Student: The starting design is a nanobody against a bacterial core-binding (CB) domain-containing protein.

Target: MRASQDFIKQLELLYEQYEKEVLDKQHDGILEEKTVKTYLLHSNNFVRWCRNDFVPGVKKTGRR

Nanobody: EVQLVESGGGLVQAGGSLRLSCAASGRTSDLFAIGWFRQAPGKERTFVARIYWLFGTTYYADSVKGRFTISRDNAKNTVYLQMNSLKPEDTAIYYCAAEVYTGDDSLDTYWGQGTQVTVSS

Computed backbone of the complex, before any changes:
């Protein structure tokens, strides 16, 4: 276990707020769509890692 | 590879409603986001709405906010676009698009074939 379930729940609530804040900045014209995708792609991976749903450095290859 | 199938388009009177569906199949375990875009005759394709897969956070274009709602059914890998208070300017081909992780730092985009929505005055 990387952390207690209560801690992970609190982290996820905070991350959801971060995701909304980033999207609000896109709506306000402060962040470009390309930048927003970069922010969310990498931060999503961190949250997935906390859930044991992401392993850094593992490439997705079709059949191989 | 992800295949997307849109449905639910049609002809409707101004003020009416339609619900579009986008069913995703194939390698759906690595979805980042699914969204809707539209293209009116003679115009460029424009963003409508997107749902981010990790938490279901939604994001809308200003022109549809308050009238359209994007939602999902995780069990069916299906995304819906509920379109209310439709206006003639909403007339377009509506495309579903899925963004899928292809590695740690990259995404691929897959598109559906589109479904026509026509709003008569």

How does it sit?

Tutor: All structures and binding effects here are model predictions, not experimental findings. Numbering is sequential along each chain, without an antibody scheme.

The binder's CDR2 lies against the target's helices, with Tyr52, Leu54, Phe55, Thr57 and Tyr59 making contact. In CDR1, Phe32 rests on target Leu40, Leu41 and Asn44, while Asp30 forms salt bridges with target Arg48 and Lys60. CDR3 pairs Glu99 with target Lys37 and reaches a target loop through Asp104.

Student: Does the first trial, F32Y/Y101N/D105E, leave binding unchanged?

Tutor: No, predicted binding goes down. Tyr32 keeps phenylalanine's partners, and Glu105 settles against target His42, which aspartate only grazes. Asn101 trades tyrosine's packing on target Arg48 for a hydrogen bond to Asn45, while binder Asp104 loses its own bond to Asn45 and its contact with target Phe54. That disturbance of CDR3 may outweigh the gains.

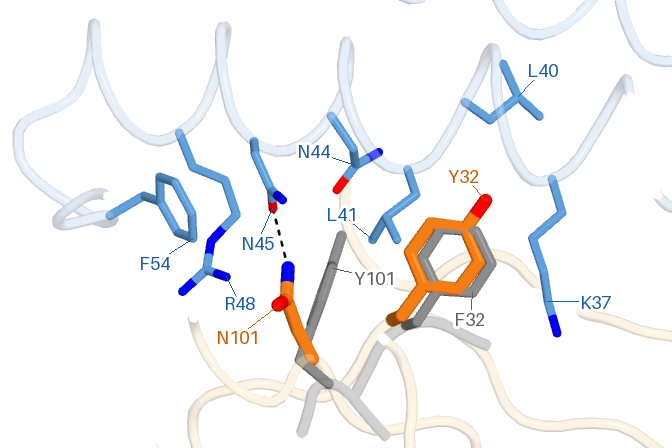
F32Y and Y101N near target Leu41, Asn45 and Arg48, with old side chains gray, new ones orange and target residues blue. Here and below, any dashes link polar atoms that lie close in one sampled model; only those that persist from model to model count as bonds in the text.

Student: Would F32R/T57K/Y59L be a gain or a loss?

Tutor: A large predicted loss, with no reliable pose to inspect. Arg32 brings charge to the target's leucine patch, Lys57 replaces the threonine hydrogen-bonded to target Glu19, and Leu59 removes a ring lying along target Leu23, Gln26 and His27. Any could contribute.

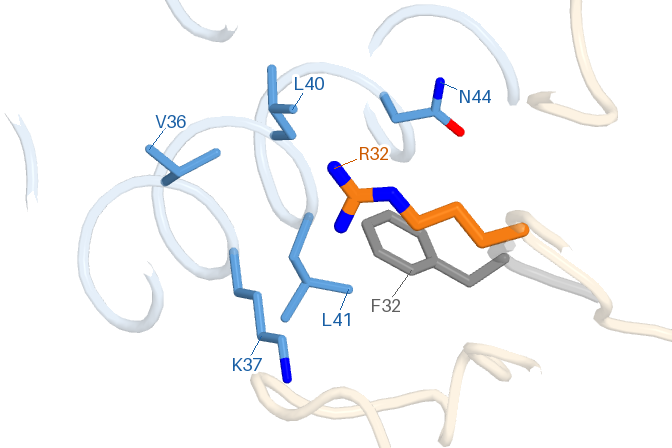
F32R beside target Lys37, Leu40 and Leu41.

Student: How does L54F/F55L compare with the best design so far?

Tutor: Its predicted affinity falls far short, and its placement is uncertain. Originally, Leu54 touches target Asn44 and Val47, and Phe55 touches Glu12, Tyr15 and Val47. The swap keeps both hydrophobic, so shape probably matters.

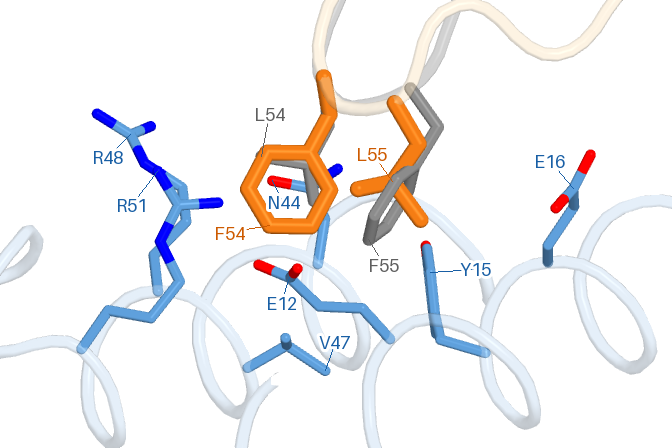
L54F and F55L near target Tyr15, Asn44 and Val47.

Student: Does F32Y/L54Q/E99Y strengthen the binder's hold?

Tutor: No, modelled binding gets much weaker, without a dependable pose. Gln54 puts a polar amide where leucine meets target Val47, and Tyr99 cannot form the salt bridge to target Lys37. Either seems more disruptive than the added hydroxyl at 32.

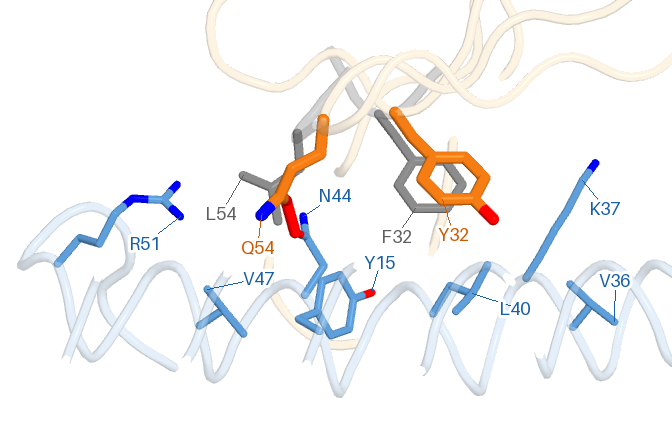
L54Q and F32Y near target Leu40, Asn44 and Val47.

Student: Is binding unchanged with F55D/Y59V?

Tutor: No, it is predicted to drop sharply, and the pose is unresolved. Asp55 would put negative charge near target Glu12, inviting repulsion, while Val59 is probably too short to cover tyrosine's stretch of helix.

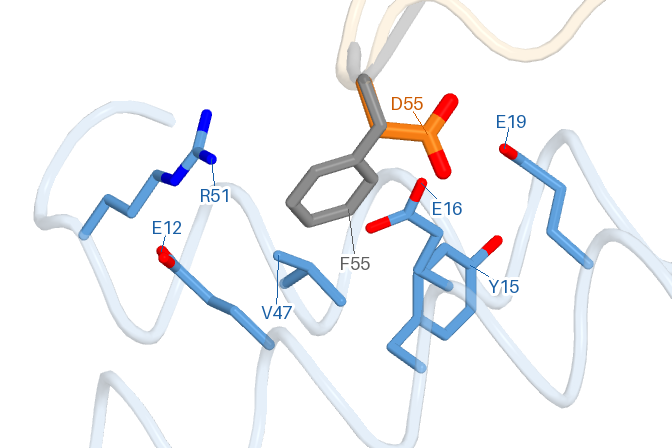
F55D, laid onto the earlier design's pose, near target Glu12, Tyr15 and Glu16.

Student: Is L54Y/Y59H a gain or a loss?

Tutor: A heavy computed loss, with no trustworthy new contacts. Tyrosine may crowd leucine's place by target Val47, and histidine offers target Leu23 a smaller, more polar ring.

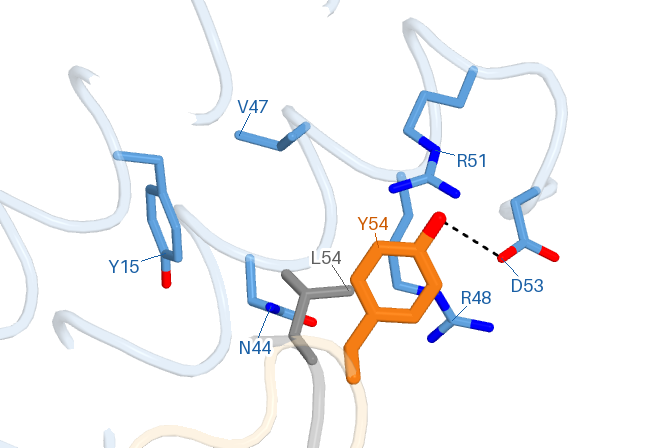
L54Y near target Tyr15, Val47 and Arg48.

Student: How does F32I/G103S compare?

Tutor: It falls well short in the predictions, which settle on no clear pose. Branched isoleucine may cover the target's leucines less well than a flat ring. Binder Gly103 has no stable target contact, but serine could restrict how CDR3 bends.

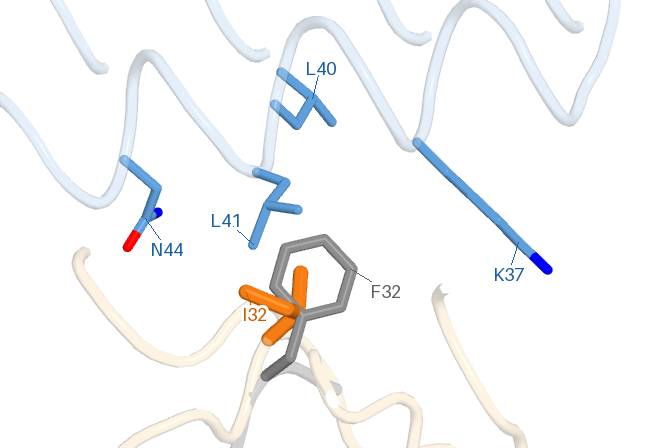
F32I beside target Leu40, Leu41 and Asn44.

Student: Does F32I/F55S/G103E tighten the hold?

Tutor: No, expected binding is much weaker, and the placement is doubtful. The same ring and glycine are gone, and little Ser55 offers almost no nonpolar surface to target Tyr15. Their effects cannot be separated.

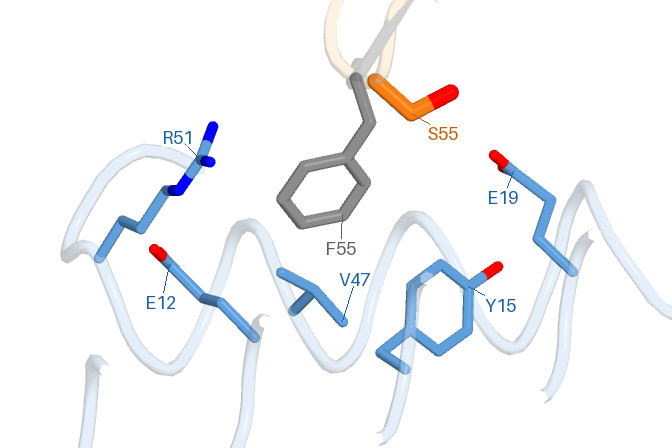
F55S, laid onto the earlier design's pose, near target Glu12, Tyr15 and Val47.

Student: Does F55S/S106W leave binding as it is?

Tutor: No, predicted binding falls steeply, with no convincing pose. Serine again gives up phenylalanine's packing, and tryptophan may not fit where binder Ser106 just brushes target Leu41.

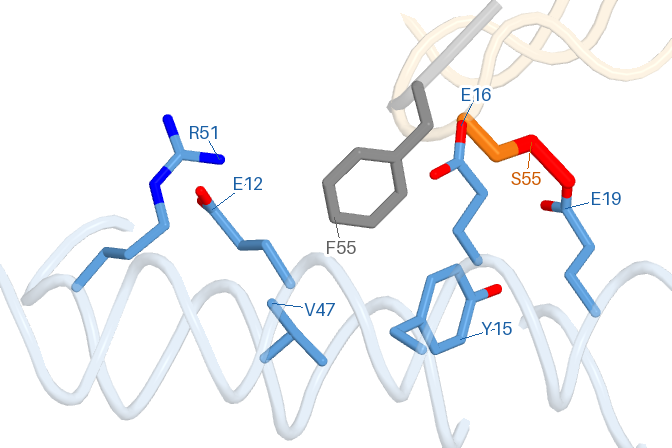
F55S near target Tyr15, Glu16 and Val47.

Student: Would F55N/T57K be a gain or a loss?

Tutor: A large modelled loss, and the contacts are uncertain. Asn55 puts a polar group against target Tyr15. Lysine might seem suited to target Glu19, but it removes threonine's short-range hydrogen bond and could approach target Lys20.

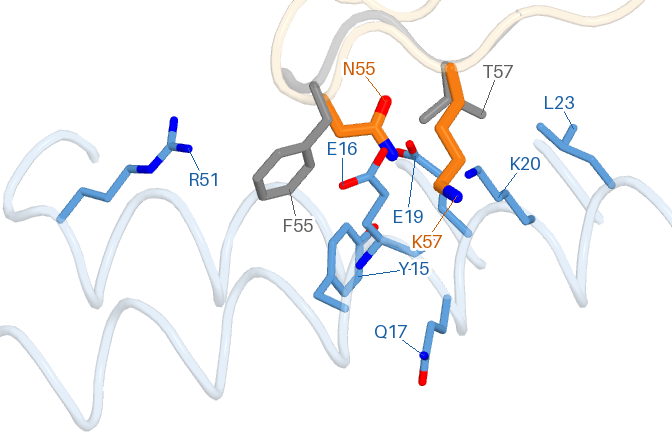
F55N and T57K, laid onto the earlier design's pose, near target Tyr15, Glu19 and Lys20.

Student: How does F32Y/L54F measure up?

Tutor: Its predicted affinity is far lower, with no secure pose. Tyr32 retains its contacts in the first trial, so I suspect Phe54, whose ring may not fit leucine's place by target Asn44 and Val47.

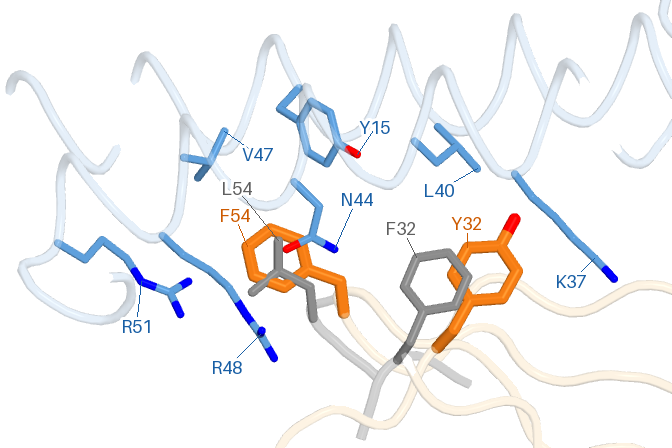
L54F and F32Y near target Leu40, Asn44 and Val47.

Student: Does F32Y/Y52L strengthen binding?

Tutor: No, computed binding weakens greatly, and the pose is unreliable. Binder Tyr52 spans target Leu23 and Leu40. Leucine is hydrophobic too, but may lack the reach.

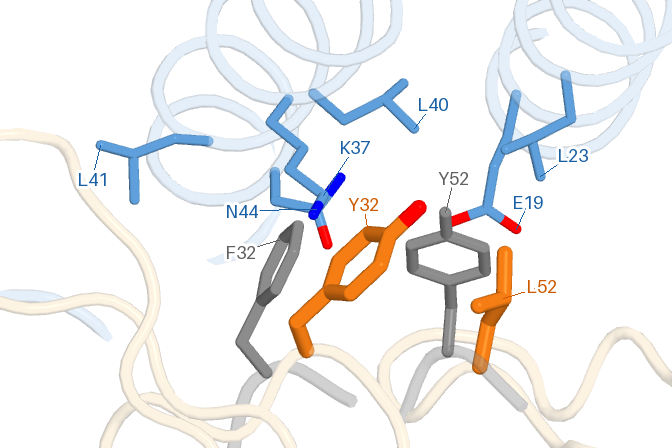
F32Y and Y52L near target Leu23, Leu40 and Leu41.

Student: Is binding unchanged by R27Q/F55Y/D105M?

Tutor: No, predicted binding goes down. Binder Arg27 only skims target Lys60 and Thr61, as Asp105 does Leu41 and His42, while Tyr55 enlarges a ring already against the target's helices. Without a dependable pose, the cause is unclear.

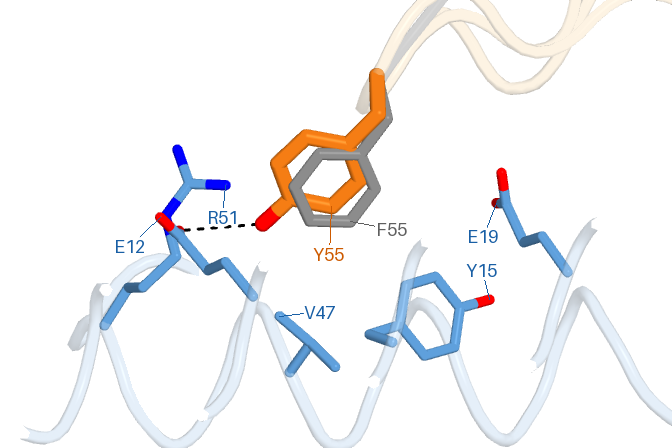
F55Y near target Glu12, Tyr15 and Val47.

Student: Would D30E/F55V be a gain or a loss?

Tutor: A large predicted gain, making this the best design so far. Glu30 keeps the salt bridge to target Arg48 but lets go of Lys60. Val55 still meets target Glu12 and Tyr15, and touches Glu16 instead of Val47. A compact nonpolar side chain may seat CDR2 better, though neither change is tested alone.

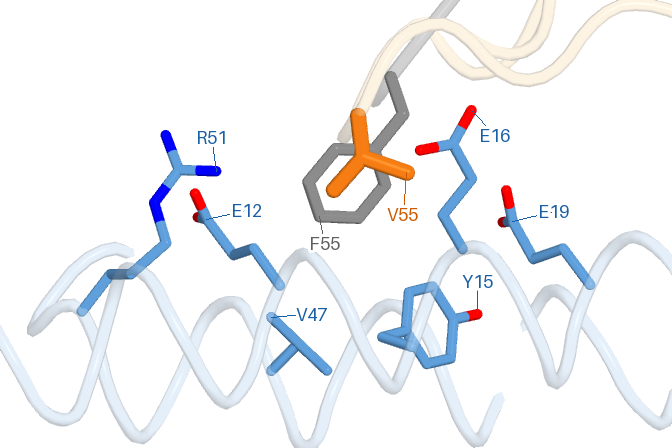
F55V near target Glu12, Tyr15 and Glu16.

Student: How does E30D/F32Y/A33S compare with that design?

Tutor: It matches it closely in predicted affinity, so these changes are not kept. Asp30 regains target Lys60. Tyr32 stays on target Leu41 and Asn44, but both it and binder Tyr52 leave Leu40. Position 33 has no stable target contact either way. Binder Thr57 picks up target Glu16, and Tyr59 hydrogen-bonds to target Asp24. The gains and losses may cancel.

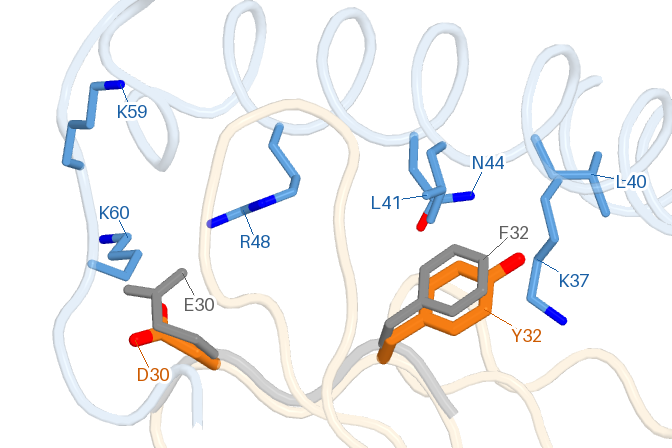
F32Y and E30D near target Leu41, Arg48 and Lys60.

Student: Does F32Y/A33S/T109D strengthen the hold?

Tutor: Yes, predicted binding is stronger, and these changes are kept. Tyr32 exchanges target Leu40 for Lys37, retaining Leu41 and Asn44. Binder Tyr52 shifts from target Leu40 to Glu19, and Thr57 and Tyr59 again pick up target Glu16 and Asp24. Neither 33 nor 109 touches the target steadily, before or after. Only Glu30 and Asp109 distinguish this from the previous trial, and the contacts do not settle which matters.

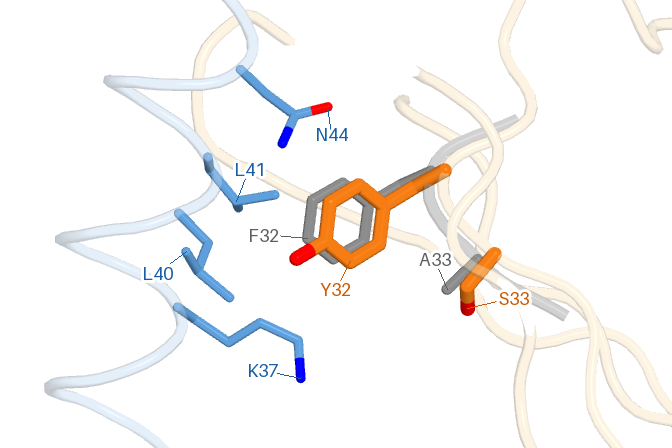
F32Y and A33S near target Lys37, Leu41 and Asn44.

Student: Which design is best overall?

Tutor: That one, carrying D30E/F32Y/A33S/F55V/T109D. It is predicted to bind far better than the start, with a confidently modelled interface in which Glu30 reaches both target Arg48 and Lys60.

Final design: EVQLVESGGGLVQAGGSLRLSCAASGRTSELYSIGWFRQAPGKERTFVARIYWLVGTTYYADSVKGRFTISRDNAKNTVYLQMNSLKPEDTAIYYCAAEVYTGDDSLDDYWGQGTQVTVSS

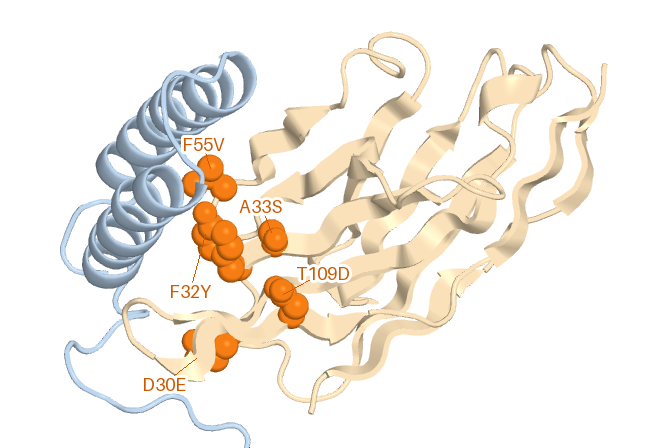
The whole final complex, target pale blue and binder pale orange, with side chains that differ from the start as orange spheres.

Student: What does this target want from a binder?

Tutor: The predictions favor a CDR2 fitted closely to its helices: Leu54 against target Tyr15 and Val47, compact Val55 by Glu12 and Glu16, Thr57 hydrogen-bonding to Glu19, and tyrosines at 52 and 59 flanking Leu23. They also favor a ring at binder position 32 over target Leu41, acidic side chains at 30 and 99 facing target Arg48 and Lys37, and Asp104's backbone bond to target Asn45.

They disfavor designs with rings or glutamine at 54, small polar or acidic residues at 55, lysine at 57, smaller side chains at 52 or 59, arginine or isoleucine at 32, or a replaced Gly103. Since every trial combines changes, each of these preferences is an inference.